# Nanobody designs against a Tim44-like domain-containing protein from Burkholderiaceae

Target sequence: MKNDKRTDSFLTFARTSFLLMQRLWDAGDMEQIRKLVSARLQSRLERDLAARGDRINHTEVKRLDLELIPNSADEIGATVSVRFRGEMREDTDAAIERFEDIWHFLRIDNNEDGWQIDDIEIVI

Starting nanobody, numbered sequentially along the chain: QVQLVESGGALVQPGGSLRLSCAASGFLVRNYNLRWYRQAPGKEREWVAGMTAEDGSTSYEDSVKGRFTISRDDARNTVYLQMNSLKPEDTAVYYCNVGGKFGYWGQGTQVTVSS

Predicted structure:
Amino acid sequence: MKNDKRTDSFLTFARTSFLLMQRLWDAGDMEQIRKLVSARLQSRLERDLAARGDRINHTEVKRLDLELIPNSADEIGATVSVRFRGEMREDTDAAIERFEDIWHFLRIDNNEDGWQIDDIEIVI
Amino acid sequence: QVQLVESGGALVQPGGSLRLSCAASGFLVRNYNLRWYRQAPGKEREWVAGMTAEDGSTSYEDSVKGRFTISRDDARNTVYLQMNSLKPEDTAVYYCNVGGKFGYWGQGTQVTVSS
């Protein structure tokens, strides 16, 4: 019975998560990022953000399209992967560039309400 | 395993030229958006130059336009930054990046421009 309604709800959550992560990264808010990501992704992001320093970054997402990636793992508890693609400016003076990522979400517990971003796979 | 290693940083006199390299392993540079950043002493890291995966289009921060050129060598899987007409203000650690803020970063290479 998991159908279009559940898929639409998850894609809405994924879209919100993507945009929130841009804002949190821009602000250097690692405390809030920790609440959204798994421990292994957290370790990578902490290193990278520390290297960036205190500067406020400014990401501008111009176009954002999402696609749920088919998951052969039958169980609701495993993972959900979403392809994000569009155009963004990575920082104030940067060019607008096409981007494509696959984000992998991992369920936190035995229910369907809690998800963490477990990995961000860069396609381009 | 993905890795980026910058090299080519050196001490040069004002007006000199230098070419930085960023050797990549674990992925093909031609498939990714490529960027150079720099961080001067006492300053924040700033974007310097970019090259898009889509068509190889390049872009530059205003203070380096006409002096710096980003390029790549697909056979060597390496990204370059050619820096001409160097100024003391270009003194910084230079970092390459692949795939944007959540992508991959190198460890940096020091460029010092001094008399």

All structures and binding effects here are computed estimates, and none has been tested by experiment.

## Design 1: S59W

Ser59, in the binder's CDR2, only grazes target Ala95. With S59W, the binder is predicted to be on par with the starting sequence, which remains the parent. The indole does pack against Ala95, but covering one small loop residue probably adds little.

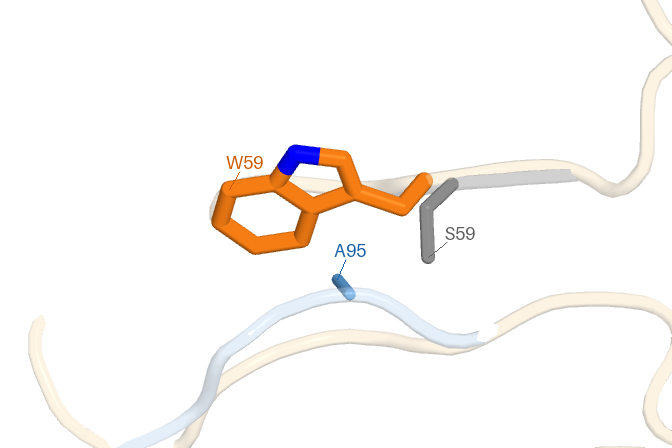
S59W beside target Ala95, with the old side chain gray, the new one orange and target residues blue. These views use one predicted model apiece and draw its polar contacts as dashes; the text follows the consensus of the predictions, so the two can differ.

## Design 2: N33F

Asn33, in CDR1, hydrogen-bonds to the backbone of target Arg98. If N33F is tested, it should come out far behind the parent sequence. The variant yields no reliable model of the complex. Presumably the ring gives up a polar contact and offers nothing to the neighboring target carboxylate, Glu97.

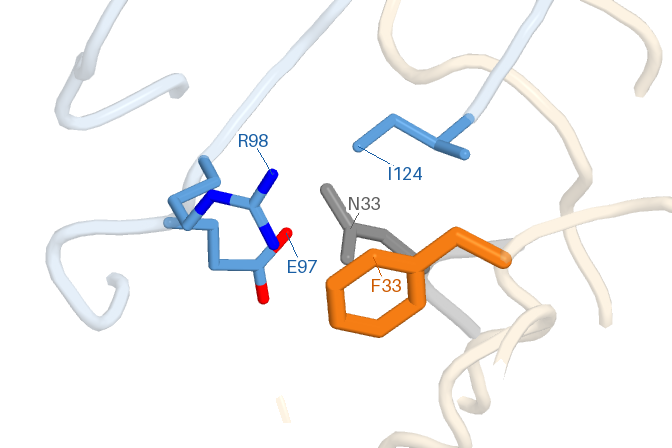
N33F with target Glu97, Arg98 and Ile124.

## Design 3: K101D

Lys101, in CDR3, lies against target Trp25 and Thr59, hydrogen-bonds to Gln22 and Thr59, and holds Glu90 through a salt bridge and a backbone hydrogen bond. Versus the parent sequence, K101D is predicted to be the weaker binder. Aspartate keeps the backbone bond and Trp25 contact and finds target Asn57. However, it loses lysine's polar partners and puts negative charge near target Asp26 and Glu90, which likely explains the decline.

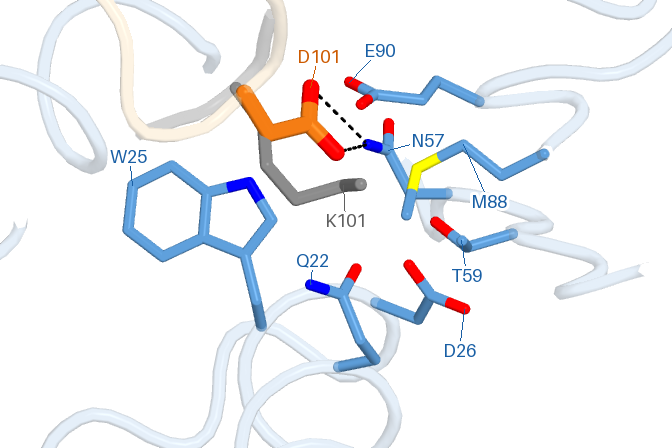
K101D among target Gln22, Trp25, Asp26, Asn57, Thr59 and Glu90.

## Design 4: K101Y

This replacement puts an aromatic ring where Lys101 runs past target Trp25 to Gln22, Thr59 and Glu90. The predicted effect of K101Y on binding is strongly negative. No convincing bound arrangement emerges. Tyrosine cannot form the salt bridge, and its rigid ring may not fit a space occupied by a slender, flexible chain.

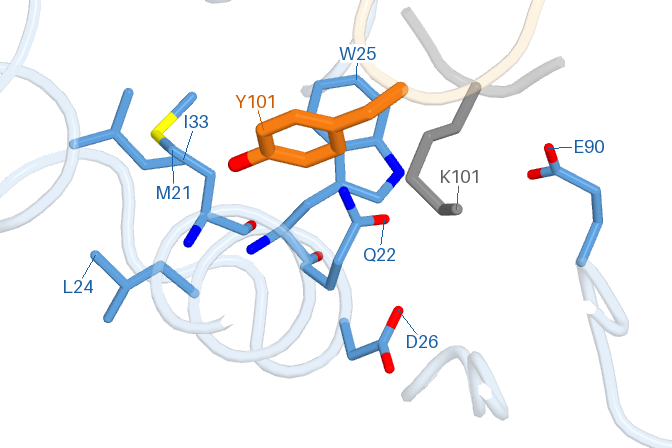
K101Y overlaid on the parent's pose, near target Gln22, Trp25, Asp26 and Glu90.

## Design 5: R35L

Arg35, in CDR1, rests on target Glu90 and forms salt bridges with both Glu90 and Glu97. R35L likely makes a far poorer binder than the parent sequence. The modeled complex becomes too uncertain to read contacts from. Leucine would leave two carboxylates facing a hydrocarbon, so the missing positive charge is the likely cause.

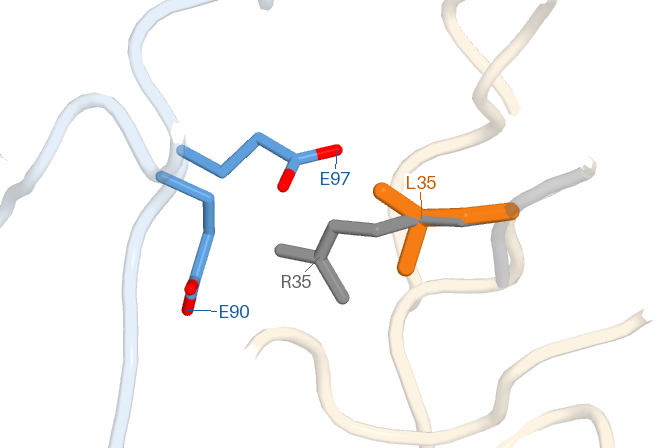
R35L overlaid on the parent's pose, with target Glu90 and Glu97.

## Design 6: N31R

Asn31, in CDR1, just brushes Val123 and Ile124 at the target's C-terminus. In a test, N31R would be expected to come out level with the parent sequence, so it is not kept. Arginine makes the same glancing contacts and finds no acidic partner, suggesting that this position faces mostly solvent.

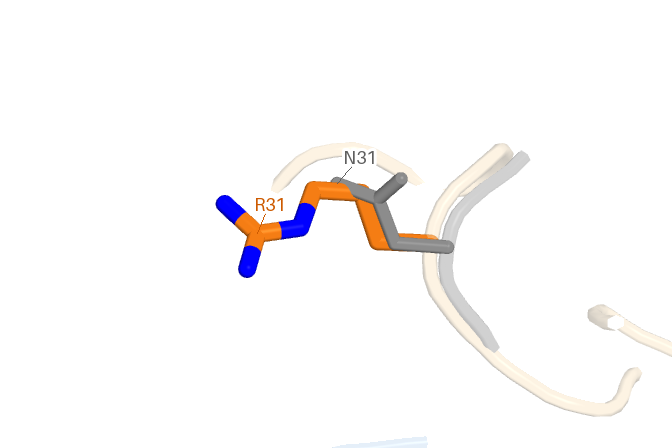
N31R, with no target residue close enough to be drawn.

## Design 7: R35K

Here lysine replaces the binder arginine that bridges target Glu90 and Glu97. Versus the parent sequence, R35K is predicted to be the stronger binder, and it becomes the new parent. Lys35 keeps the Glu97 salt bridge and still packs on Glu90, though it no longer pairs with that charge. Elsewhere, binder Arg45 gains a backbone hydrogen bond with target Arg55. These contacts do not clearly explain the gain; perhaps the smaller cation lets the surfaces settle together more comfortably.

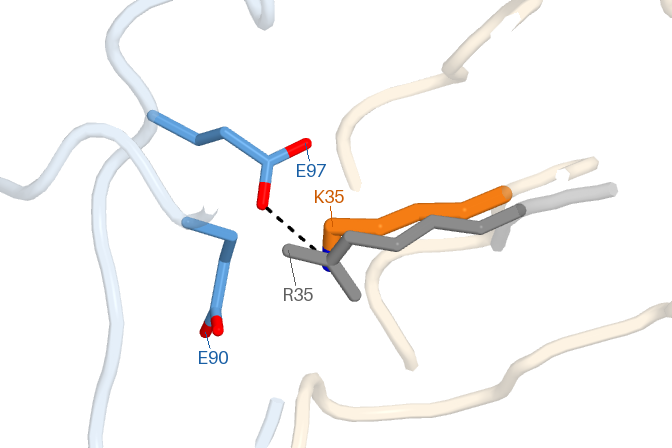
R35K with target Glu90 and Glu97.

## Design 8: G100Y

Gly100, in CDR3, makes only a faint contact with target Glu90. The computed effect of G100Y on binding is negative. Tyrosine packs against target Met88, Glu90, Asp101 and Ile122 and hydrogen-bonds to Asp101. Meanwhile, binder Lys101 loses its packing on target Thr59, and binder Lys35 trades packing on Glu90 for a salt bridge. Despite the added contacts, the loop may need glycine's small size or backbone freedom to sit properly.

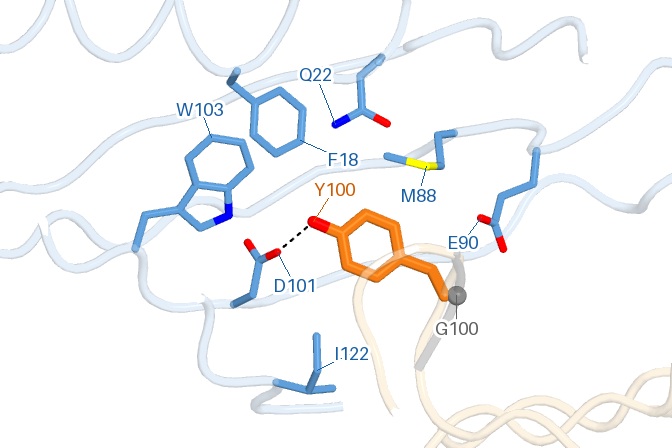
G100Y among target Met88, Glu90, Asp101 and Ile122.

## Design 9: L28I

Leu28, in CDR1, has no persistent contact with the target. L28I is predicted to leave the binder on par with the parent sequence and is not carried forward. Isoleucine also stays clear of the target, and exchanging these similar side chains probably leaves the loop undisturbed.

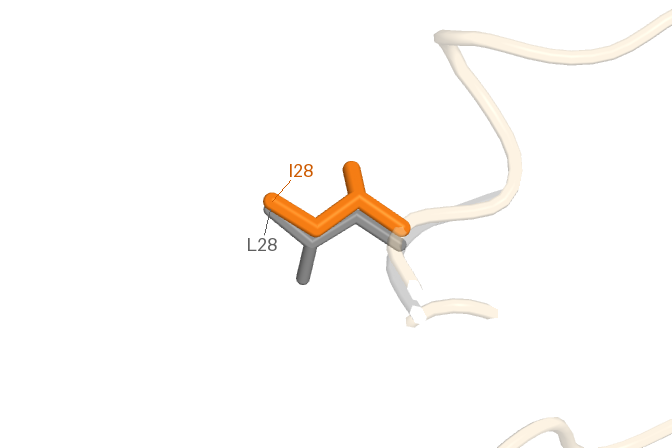
L28I, with no target residue within drawing distance.

## Design 10: G99E

Gly99, in CDR3, sits lightly against target Ile122 and Ile124. If G99E is tested, it should fall well behind the parent sequence. The variant has no dependable docked structure. Glutamate probably crowds the two isoleucines and brings a charge that they cannot compensate.

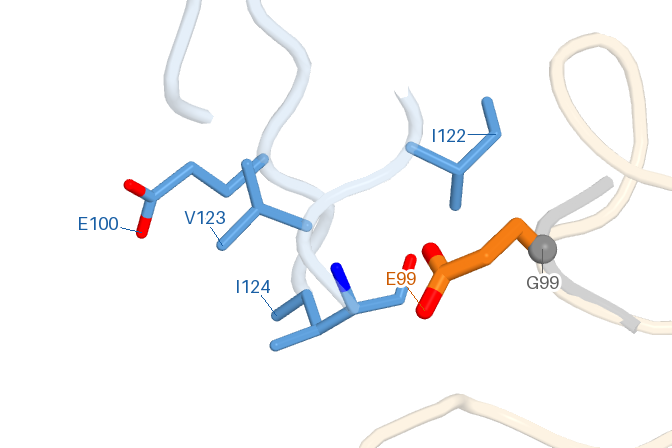
G99E overlaid on the parent's pose, with target Glu100, Ile122, Val123 and Ile124.

## Design 11: E54S

Glu54, in CDR2, packs on target Arg98 and forms a salt bridge with it. E54S is predicted to bind about as well as the parent sequence, which stays unchanged. Serine hardly reaches Arg98, and other contacts shift: binder Lys35 gains salt bridges to target Glu90 and Asp91, while binder Glu44 loses one to target Arg55. Either the Arg98 pairing is worth little, or the rearrangement makes up for it.

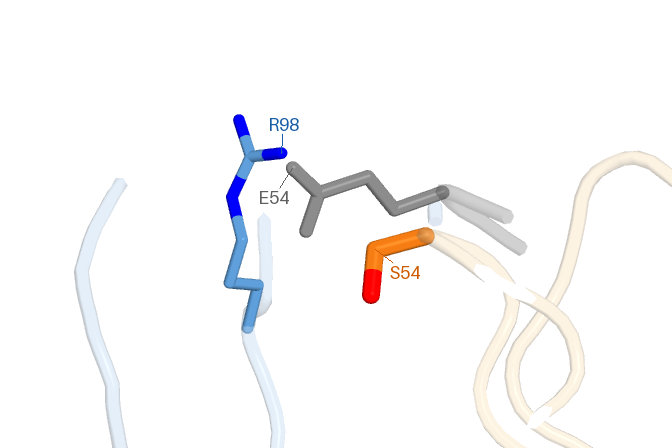
E54S beside target Arg98.

## Design 12: K35Y

Binder Lys35 packs on target Glu90 and pairs with Glu97. The effect of K35Y on binding is predicted to be severely negative. Tyrosine lies against Glu97 and hydrogen-bonds to it, but the salt bridge and the Glu90 contact are gone. Together with the leucine result, this suggests that the site needs a positive charge, for which a hydroxyl is no substitute.

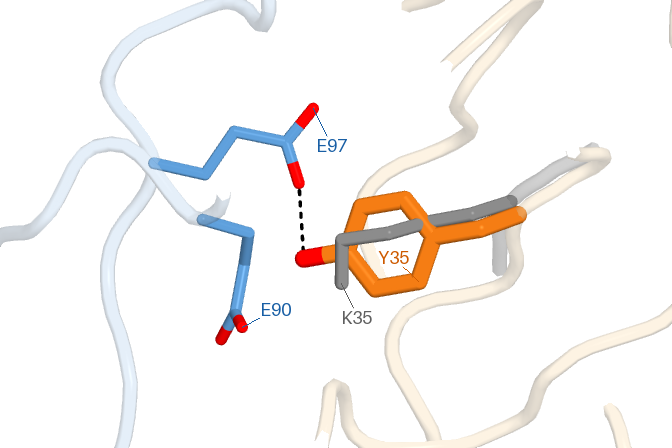
K35Y with target Glu90 and Glu97.

## Design 13: F102V

Phe102, in CDR3, nestles among target Met21, Trp25, Leu45, Trp103 and Ile120, with a backbone hydrogen bond to target Arg44. F102V likely makes a poorer binder than the parent sequence. Valine retains the backbone bond, but of the hydrophobic cluster it reaches only Trp25. Binder Lys101 also loses its hydrogen bond to target Gln22. New packing by binder Tyr104 on target Arg44 and Ile122 apparently cannot make up for an underfilled pocket.

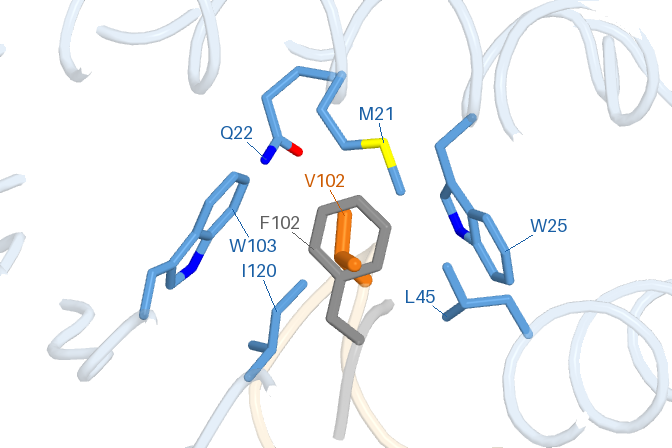
F102V among target Met21, Trp25, Leu45, Trp103 and Ile120.

## Design 14: N33E

In the current parent, binder Asn33 packs on target Glu97 as well as bonding to the Arg98 backbone. If tested, N33E should trail the parent sequence by a wide margin. The modeling gives no trustworthy binding mode. A carboxylate placed beside Glu97 would be repelled, which is the simplest explanation.

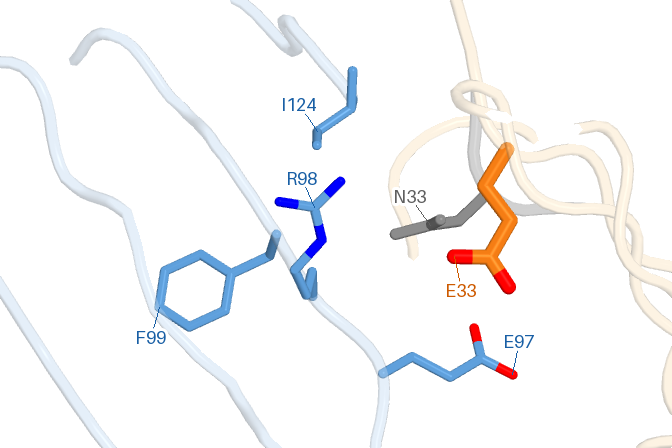
N33E with target Glu97, Arg98, Phe99 and Ile124.

## Design 15: G103R

Gly103, in CDR3, skims target Asp48 and Ile122. Versus the parent sequence, G103R is predicted to be a much weaker binder. It does not settle into a credible complex. Although Asp48 might seem a good partner, arginine probably lacks room here and would also approach target Arg44. Losing glycine's flexibility could disturb the adjacent Phe102 as well.

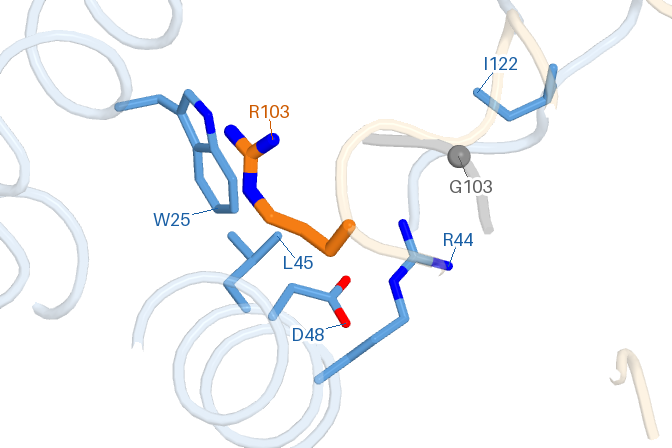
G103R overlaid on the parent's pose, with target Trp25, Arg44, Leu45, Asp48 and Ile122.

## Design 16: N33R

Arginine now takes the place of binder Asn33, which touches target Glu97 and the Arg98 backbone. The predicted effect of N33R on binding is positive, and it joins R35K in the parent sequence. Arg33 gives up the backbone bond but forms salt bridges with target Glu90 and Glu97 and packs on Glu97, Phe99 and Ile124. Binder Lys35 now pairs with target Glu90 and Asp91 too, and binder Tyr37 hydrogen-bonds to Asp91, while two framework contacts with target Arg55 disappear.

The Lys35 and Tyr37 contacts also appeared with E54S without a net predicted benefit, so arginine's own interactions are the likelier source of the gain. Its positive charge also sets it apart from phenylalanine and glutamate at this position.

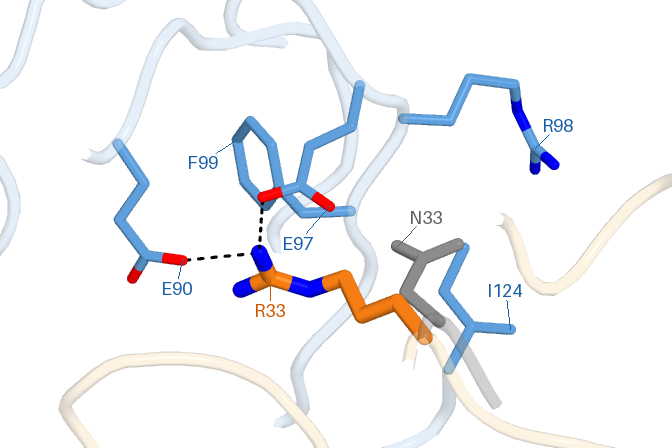
N33R among target Glu90, Glu97, Arg98, Phe99 and Ile124.

## Design 17: G100S

Serine adds a small side chain at binder Gly100, which only just meets target Glu90. G100S is expected to make a poorer binder than the parent sequence. Ser100 brushes target Glu90, Asp101 and Ile122 without a firm interaction. Binder Lys35 loses its salt bridges to Glu90 and Asp91, and binder Tyr37 its bond to Asp91. Since both small and large replacements are unfavorable, the loop probably depends on glycine itself.

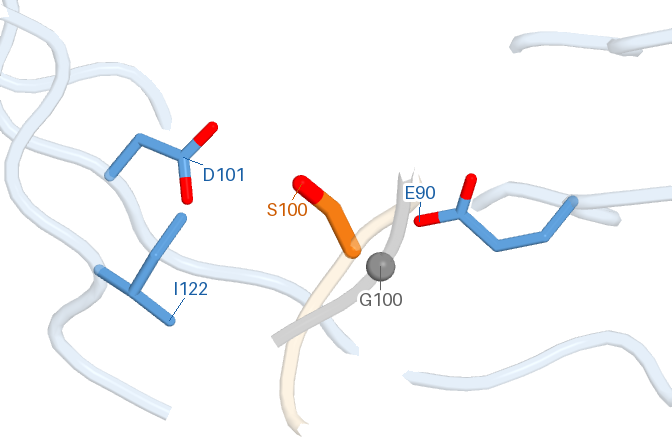
G100S with target Glu90, Asp101 and Ile122.

## Design 18: K101Q

Binder Lys101 still packs on target Trp25, hydrogen-bonds to Gln22 and Thr59, and pairs with Glu90. If K101Q is tested, it should come out behind the parent sequence, so lysine stays. Glutamine packs on and hydrogen-bonds to Trp25 and keeps the backbone bond to Glu90, but loses the salt bridge and the bonds to Gln22 and Thr59. As with aspartate and tyrosine, the likely deficit is lysine's combination of reach and positive charge.

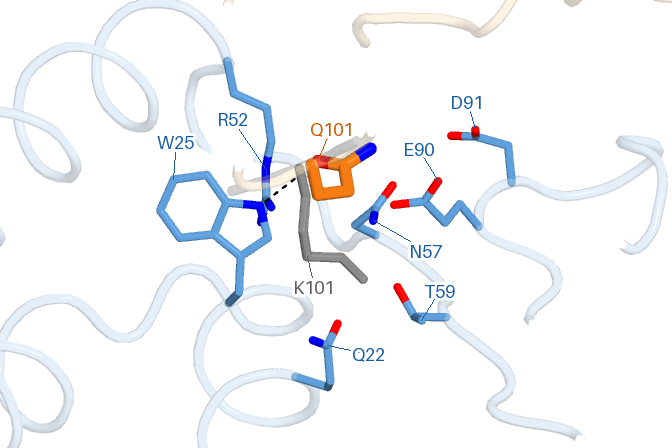
K101Q among target Gln22, Trp25, Thr59 and Glu90.

## The final design and what the target favors

The best design overall is design 16, which carries R35K and N33R. Its modeled interface is confident, and it is predicted to bind far better than the starting nanobody.

Final sequence: QVQLVESGGALVQPGGSLRLSCAASGFLVRNYRLKWYRQAPGKEREWVAGMTAEDGSTSYEDSVKGRFTISRDDARNTVYLQMNSLKPEDTAVYYCNVGGKFGYWGQGTQVTVSS

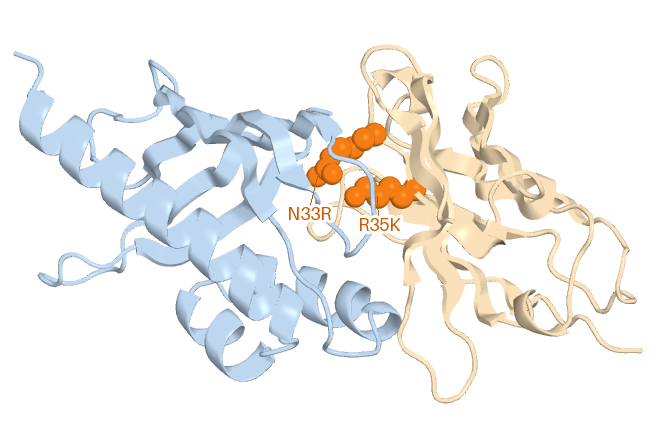
The final complex, with the target pale blue, the binder pale orange and the replaced side chains as orange spheres.

The predictions favor positive charge aimed at the target's acidic patch of Glu90, Asp91 and Glu97. Arginine at binder position 33, lysine at 35 and lysine at 101 supply it, and every neutral or acidic replacement tried at these positions is predicted to weaken binding. Placement matters, since arginine adds nothing at 31 and is strongly disfavored at 103.

The models also favor a large hydrophobic side chain at binder position 102, where phenylalanine fills the pocket lined by target Met21, Trp25, Trp103 and Ile120. The binder's glycines at 99, 100 and 103 are best left alone, even when a side chain offers more contacts. Binder Tyr32, Tyr37, Trp47 and Trp105 add packing, though their importance was not probed, and positions 28, 31, 54 and 59 tolerate the replacements tried. On these predictions, the things to avoid are negative charge beside the acidic patch, aromatic rings in place of the cations, an underfilled pocket and added bulk at the CDR3 glycines.